Recognition of a DUF924 protein by a minibinder

The target is a DUF924 domain-containing protein from Pseudomonadota. Its site combines helices and loops, with aromatic and aliphatic side chains among charged ones.

Target sequence: MTNRIEDILQFWFGYFPTPYTPDKTKKDMWFANGSAYDSDIFIQFGLDYEKAINGELDHWVDSYRGRLALIILLDQFSRHIHRGSAQAFAQDEKAQVLCVEGIGAGDDGKCHAIERSFFYLPLEHAENLDKQNLCIKAYEQLVNDVPEAYQKHFEVTLSFAKSHHFVIEKFGRFPELNEILGRDSTAEELAFIASGKYSFL

The starting binder, 85 residues long: MEEREKLLFTLSDKTKRKMKKLMSEVAGGDEDVEKLIDEFLSDPVISLGDLFELAAQVGSLGKEKKRVAKRLVRIFFMYLMFDDD

A model of the two together, with the target as the first chain:
Amino acid sequence: MTNRIEDILQFWFGYFPTPYTPDKTKKDMWFANGSAYDSDIFIQFGLDYEKAINGELDHWVDSYRGRLALIILLDQFSRHIHRGSAQAFAQDEKAQVLCVEGIGAGDDGKCHAIERSFFYLPLEHAENLDKQNLCIKAYEQLVNDVPEAYQKHFEVTLSFAKSHHFVIEKFGRFPELNEILGRDSTAEELAFIASGKYSFL
Amino acid sequence: MEEREKLLFTLSDKTKRKMKKLMSEVAGGDEDVEKLIDEFLSDPVISLGDLFELAAQVGSLGKEKKRVAKRLVRIFFMYLMFDDD
Repeated sequence: MTNRIEDILQFWFGYFPTPYTPDKTKKDMWFANGSAYDSDIFIQFGLDYEKAINGELDHWVDSYRGRLALIILLDQFSRHIHRGSAQAFAQDEKAQVLCVEGIGAGDDGKCHAIERSFFYLPLEHAENLDKQNLCIKAYEQLVNDVPEAYQKHFEVTLSFAKSHHFVIEKFGRFPELNEILGRDSTAEELAFIASGKYSFL
Repeated sequence: MEEREKLLFTLSDKTKRKMKKLMSEVAGGDEDVEKLIDEFLSDPVISLGDLFELAAQVGSLGKEKKRVAKRLVRIFFMYLMFDDD
């Protein structure tokens, strides 16, 4: 066994060809066919995930790489390991705390631009308007920090964050999650769900 | 909402064929979803607002179609991120 932090980050991010663009070999996992990777994620990183939820890896925040790896475990791997279950979301608040504290420590600014987009993603998942406001500011800064030639990708990421922000501003939570989380929907939320608006969330 | 209409993407015929192939696999033979995909790809210039409208229209077809809508959006984003066409 070598470095678990770097094993997690290598698995999720691969090798960056430039400071502003992703490893093309990760497109299938991130966007096209993520469920095909669920078993592999569980087999390779399930123990790291269990240690993270139990607080055994809290010292990883001593480096920006360790903090990012914890965020990936708790926000992204949780969704792979627990796909289709409320448990997929159970670590979201811990990932959000790691993100907020990481921004305050400047850890996000040390990351590759693509890594930064995942660093902030826990805030996009937050059922909390203050965290949603911070998310918007973080993605706006990311757009401003990359050269113009690369900004369009991060502008799309910002637009997704704005869509999440709108839902939280309107309802205080994501109505699409009510059923899986065992929460009763209001009449207004049921109408919103039925409308199909923001189905991509 | 209006900012999404300002983000425009010009798609080559090659990119549209690649997208169509993968999006049709996700549609799983649903003719209503397939029609919506074809309408979305019919213009070479597509806005981010058009993408989100596609997702809304597919998602409104039923509870089980919300997962399809999310996958269609992710496919489009993948081609924006990785396709240098």

All structures and binding effects described here are computed, not measured. Each step mutates the binder and is compared with the baseline, the best design up to that point. Mutations carry forward only when the baseline changes.

1. D84->Q alters a loop aspartate that grazes target K24. The mutation seems, in the prediction, to leave affinity intact. Glutamine finds no lasting partner, which suggests that the original contact contributes little here. The starting design remains the baseline.

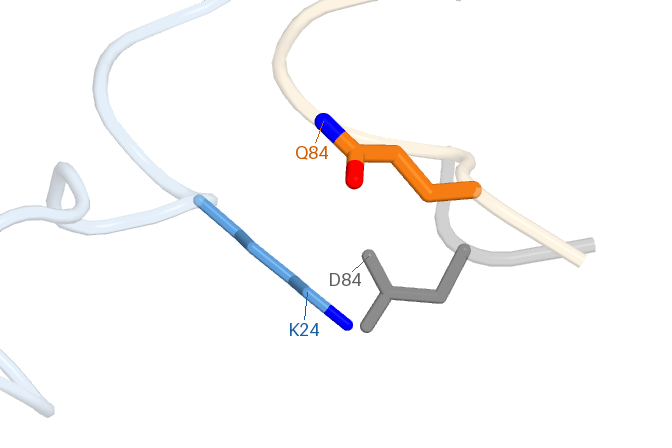
D84->Q beside target K24, with the old side chain gray, the new one orange and target residues blue. Only one of the repeated predictions is pictured each time, with dashes for its possible hydrogen bonds; the description keeps to bonds found in a majority of the models.

2. L8->F changes a strand residue that has a backbone hydrogen bond with target K152. Predicted binding is on par with the baseline, which stands. The bond survives, probably because it does not require leucine's side chain. Nearby, binder E3 and R4 lose polar links to target K162 and S163, while R4 settles against that lysine.

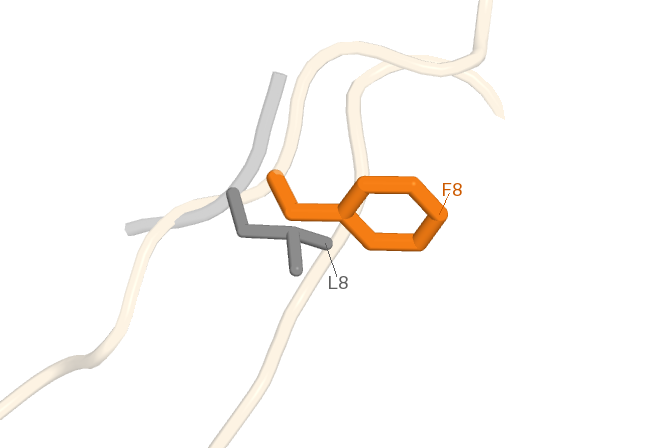
L8->F, with no target residue near enough to be drawn.

3. K66->V replaces a helix 4 lysine that rests on target I193 and hydrogen-bonds to its backbone. Modelled binding holds steady, and the baseline stays. Valine meets target S199, binder K70 gains a salt bridge to target E176, and binder M81 and F82 shed some contacts. The gains and losses may cancel.

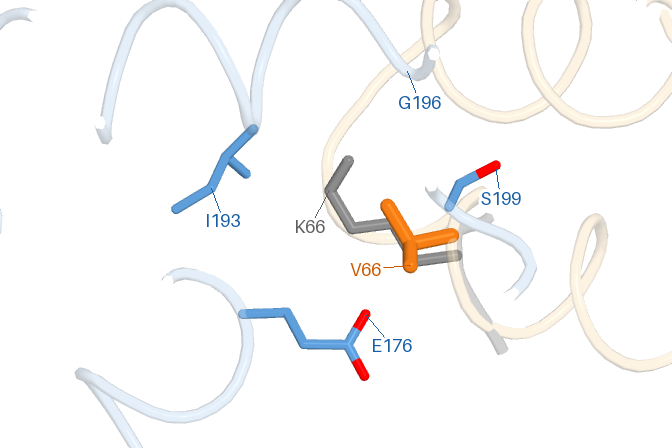
K66->V with target E176, I193, G196 and S199.

4. L8->R and R74->V change the residue bonded to target K152 and a helix 4 arginine that skims target W30 and F31. With both, the binder is predicted to bind less tightly, and neither is kept. Binder V74 lies against target F31, but R8 has no stable partner. The lost backbone bond may be the cost, although the two mutations cannot be judged separately.

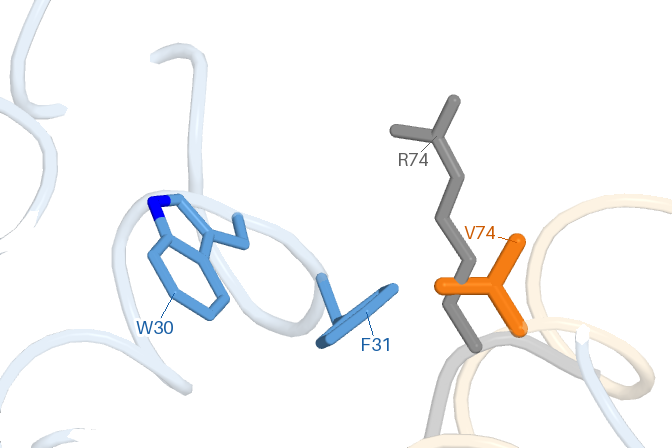
R74->V with target W30 and F31.

5. R4->F replaces a loop arginine hydrogen-bonded to target S163. It seems to enhance computed affinity and enters the baseline. The ring nestles among target K162, S163, F166 and Y198, where aromatic neighbours plausibly suit it better than a flexible cation. The surrounding contacts also shift: binder E2 reaches target F166 and binder E5 engages target K197 and Y198, while binder E3 and L7 give up contacts.

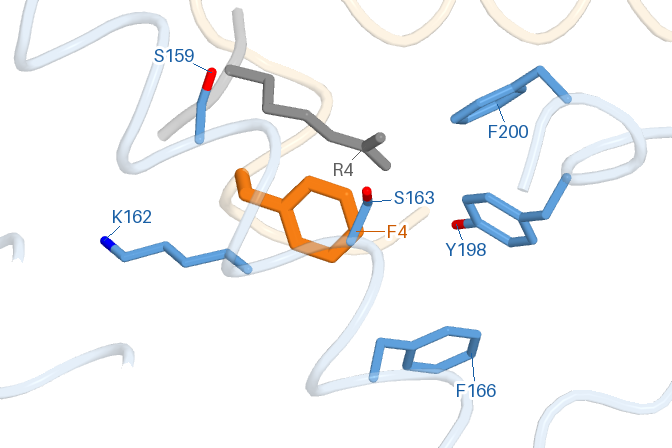
R4->F among target S159, K162, S163, F166, Y198 and F200.

6. L22->R places a charge on helix 1, where leucine only brushes target A32. Predicted binding is far inferior to the baseline, and the variant is set aside. Arginine forms a salt bridge with target D28, but binder E2 and E5 lose their recent contacts, and binder M1 takes over at target F166. Those losses may outweigh the bridge, though the local contacts do not explain so large a drop.

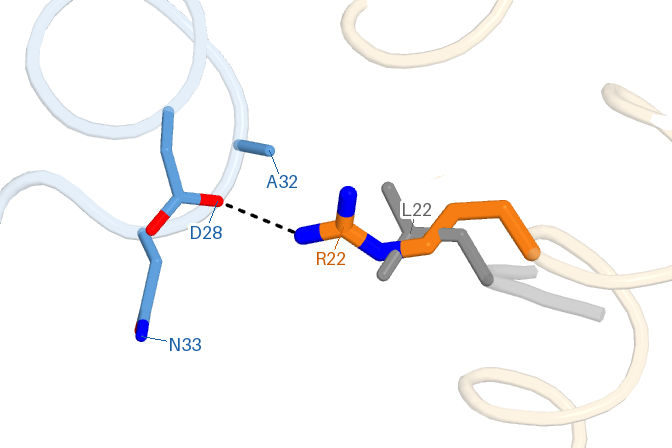
L22->R with target D28, A32 and N33.

7. F77->V shrinks a helix 4 residue lying against target V156 and F160. Modelled binding rises, and the mutation is carried forward. Valine contacts target F31 and F160, and binder F52 and V73 now reach that same F160. The smaller side chain probably lets its neighbours close around the target's ring.

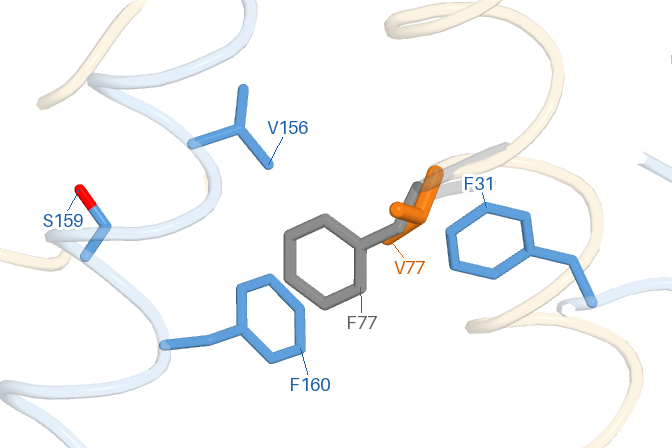
F77->V with target F31, V156, S159 and F160.

8. L8->E and R74->G alter the strand residue bonded to target K152 and an arginine that now leans on target F31 and hydrogen-bonds to the backbone of target W30. With this pair, the binder is predicted to bind more tightly and becomes the baseline. Binder E8 keeps the backbone bond, while G74 hardly meets the target. Binder M78 gains contacts with target K27 and D28, and binder L7 with target K152, although binder F82 loses several. Removing the arginine may let helix 4 settle differently, but neither mutation can take the credit alone.

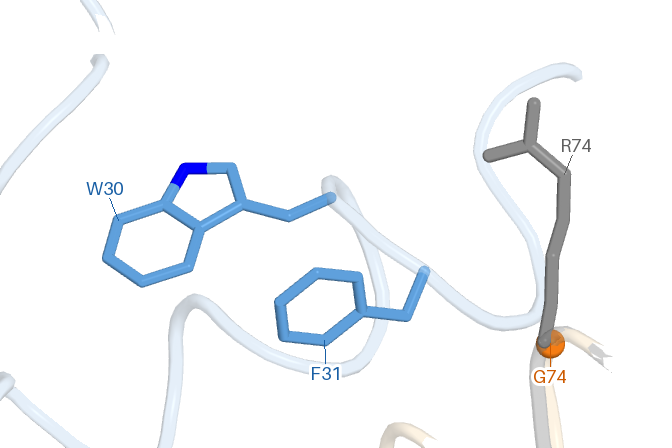
R74->G with target W30 and F31.

9. V73->A trims a helix 4 residue touching target F160. Computed affinity seems intact, and the baseline is unchanged. The alanine and binder L51 both meet target F200, while binder F52 leaves target F160. One set of nonpolar contacts apparently substitutes for another.

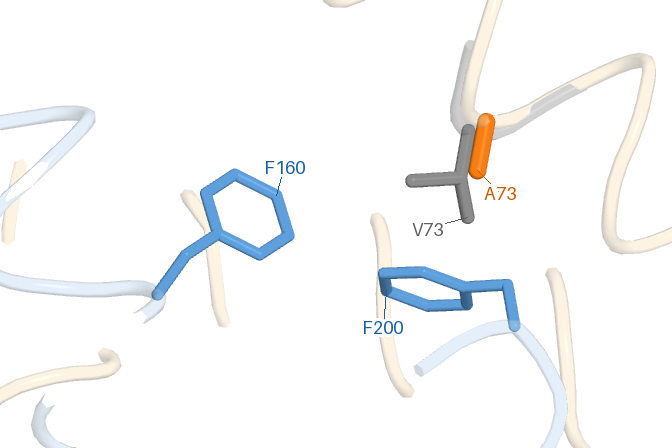
V73->A with target F160 and F200.

10. K66->V again removes the lysine bonded to the backbone of target I193, now in the newer baseline. Predicted binding is on par, so lysine stays. Valine only grazes target S199 and nothing evident compensates, suggesting that the hydrogen bond is worth little.

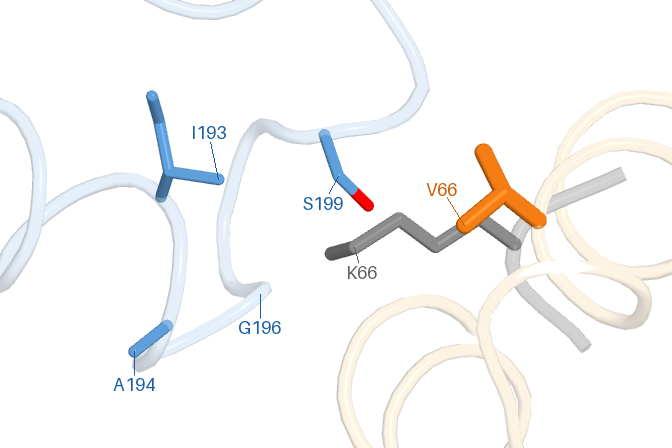
K66->V with target I193, A194, G196 and S199.

11. K66->Y exchanges the same partner of target I193 for an aromatic residue. Binding holds steady in the model, and the baseline stands. Tyrosine preserves the hydrogen bond and rests on target I193 and S199, while binder A55 adds a backbone bond to that serine. The position seems tolerant, with extra contacts bringing no clear return.

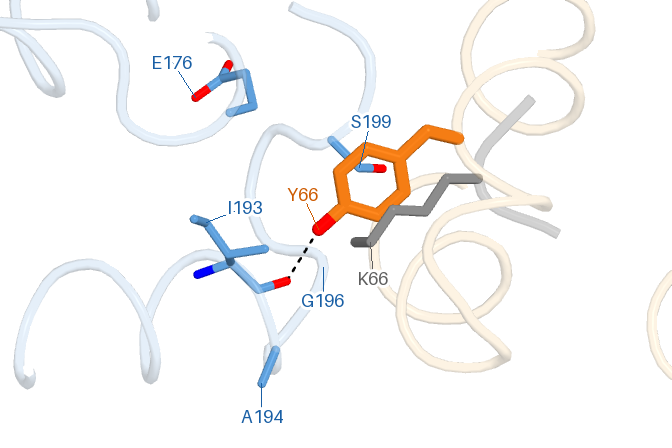
K66->Y with target E176, I193, A194, G196 and S199.

12. L51->R replaces a helix 3 leucine in marginal contact with target F160. The binder is expected to bind less tightly, and the mutation is dropped. Arginine presses against that ring, perhaps at the cost of shielding its charge from water. Binder F4, L7 and E8 also lose contacts, and binder K70 approaches the like charge of target R83.

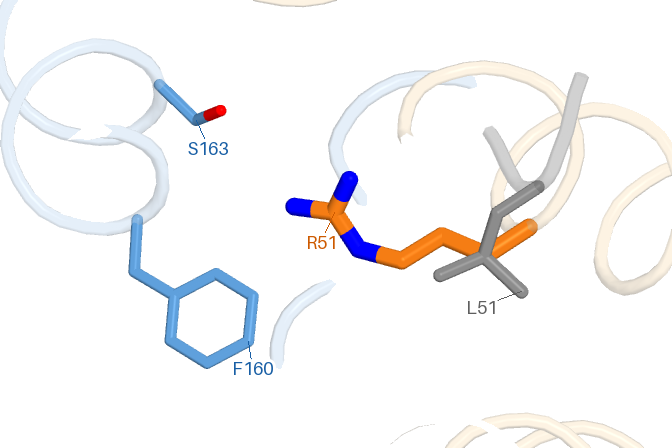
L51->R with target F160 and S163.

13. L22->R and L80->V change a helix 1 leucine that now lacks a stable partner and a helix 4 leucine resting on target V156. Together they seem to enhance predicted affinity, and both join the baseline. Binder R22 forms a salt bridge with target D28, while V80 merely skims target H153. Unlike in step 6, the bridge comes without losses at binder E2 and E5. Its value probably depends on context, whether that is the smaller residue 80 or the mutations adopted in between.

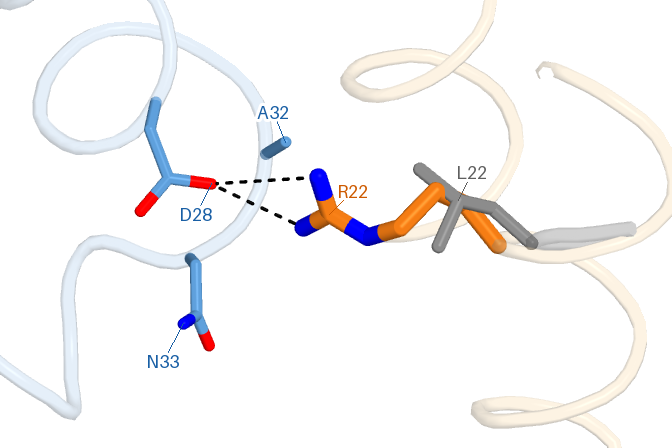
L22->R with target D28, A32 and N33.

14. E5->V and F82->Q alter loops at opposite ends of the chain. Binder E5 has a salt bridge to target K197 and a hydrogen bond to target Y198. Binder F82 now sits among target T21, P22, I114, H153 and F154, with a backbone bond to the histidine. Predicted binding is far inferior to the baseline, which is retained. Valine only brushes target Y198, and glutamine target K27. Losing both a charge pair and a well-enclosed ring likely explains the fall, in unknown proportions.

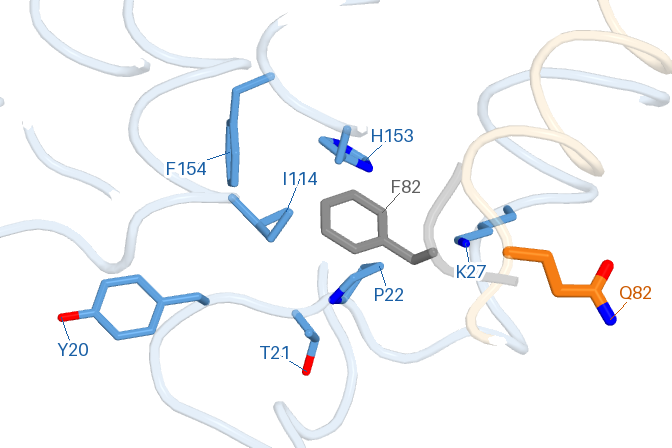
F82->Q with target Y20, T21, P22, K27, I114, H153 and F154.

15. K70->L and F82->V replace a helix 4 lysine lying on target F200 and the ring lodged by target H153 and F154. Modelled binding drops, and neither is kept. Leucine maintains the contact with target F200, whereas valine touches only target P22, K24 and K27, and binder M78 and M81 lose backbone bonds to target K27. Valine may be too small to fill the ring's place, though its effect is not isolated.

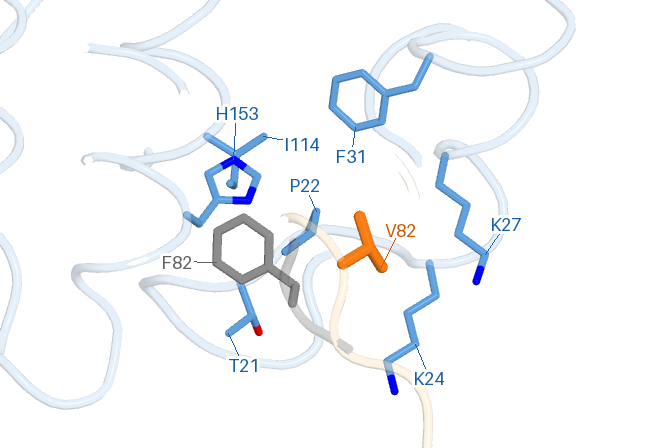
F82->V with target T21, P22, K24, K27, F31, I114 and H153.

16. M78->K and V80->L change a helix 4 methionine spanning target K27, D28, F31 and A32, and the valine near target H153. The binder is predicted to bind just as tightly, so the baseline stays. Lysine keeps methionine's contacts, presumably through its long aliphatic stem, and adds a salt bridge to target D28. Leucine lightly meets target H153 and V156. The bridge may add little because binder R22 already pairs with that aspartate.

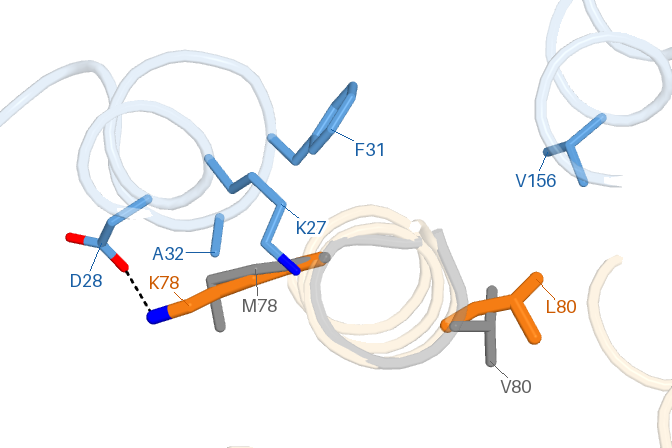
M78->K and V80->L with target K27, D28, F31, A32 and V156.

17. E2->I and F52->I replace a loop glutamate resting on target F166 and a helix 3 ring touching target F160, Y198 and F200. The pair seems to diminish computed affinity and is not adopted. Binder I2 finds no lasting partner, binder I52 trades target F160 for K197, and binder E5 loses its salt bridge. Poorer coverage of the aromatic surface is a plausible cause, but either mutation could be responsible.

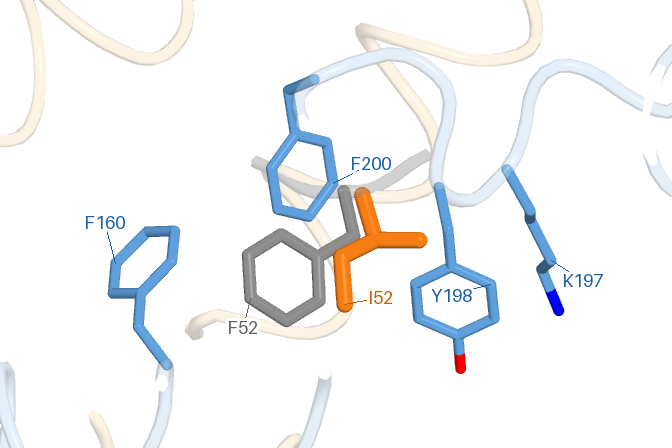
F52->I with target F160, K197, Y198 and F200.

The best design overall is that of step 13, which carries R4->F, L8->E, L22->R, R74->G, F77->V and L80->V. It is predicted to bind far better than the starting design, and its interface is modelled with confidence.

Final sequence: MEEFEKLEFTLSDKTKRKMKKRMSEVAGGDEDVEKLIDEFLSDPVISLGDLFELAAQVGSLGKEKKRVAKRLVGIFVMYVMFDDD

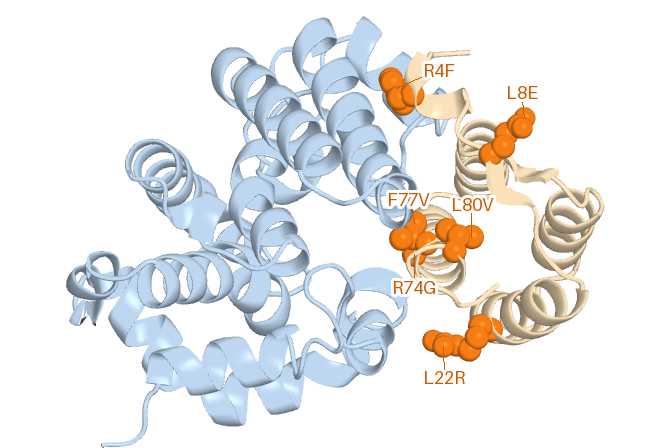
The final complex, with the target pale blue, the binder pale orange and side chains that differ from the start as orange spheres.

Against this target, the predictions favor nonpolar side chains sized to fit its aromatic surfaces. The clearest evidence supports phenylalanine at binder position 4, beside target F166 and Y198, and a compact valine at 77, against target F31 and F160. Paired mutations suggest keeping binder F52 near target F160 and F200, and binder F82 by target H153 and F154.

Around these, the favored design pairs binder E5 with target K197, keeps a backbone bond from binder position 8 to target K152, and lays a long side chain at 78 across target K27 and F31. Binder G74 is favored in company with E8. Binder R22, opposite target D28, is favored alongside V80 but is costly alone in an earlier baseline. Binder positions 66, 73 and 84 tolerate the substitutions tried. The predictions disfavor arginine at 51, the combination of R8 and V74, and variants that give up the rings at 52 or 82.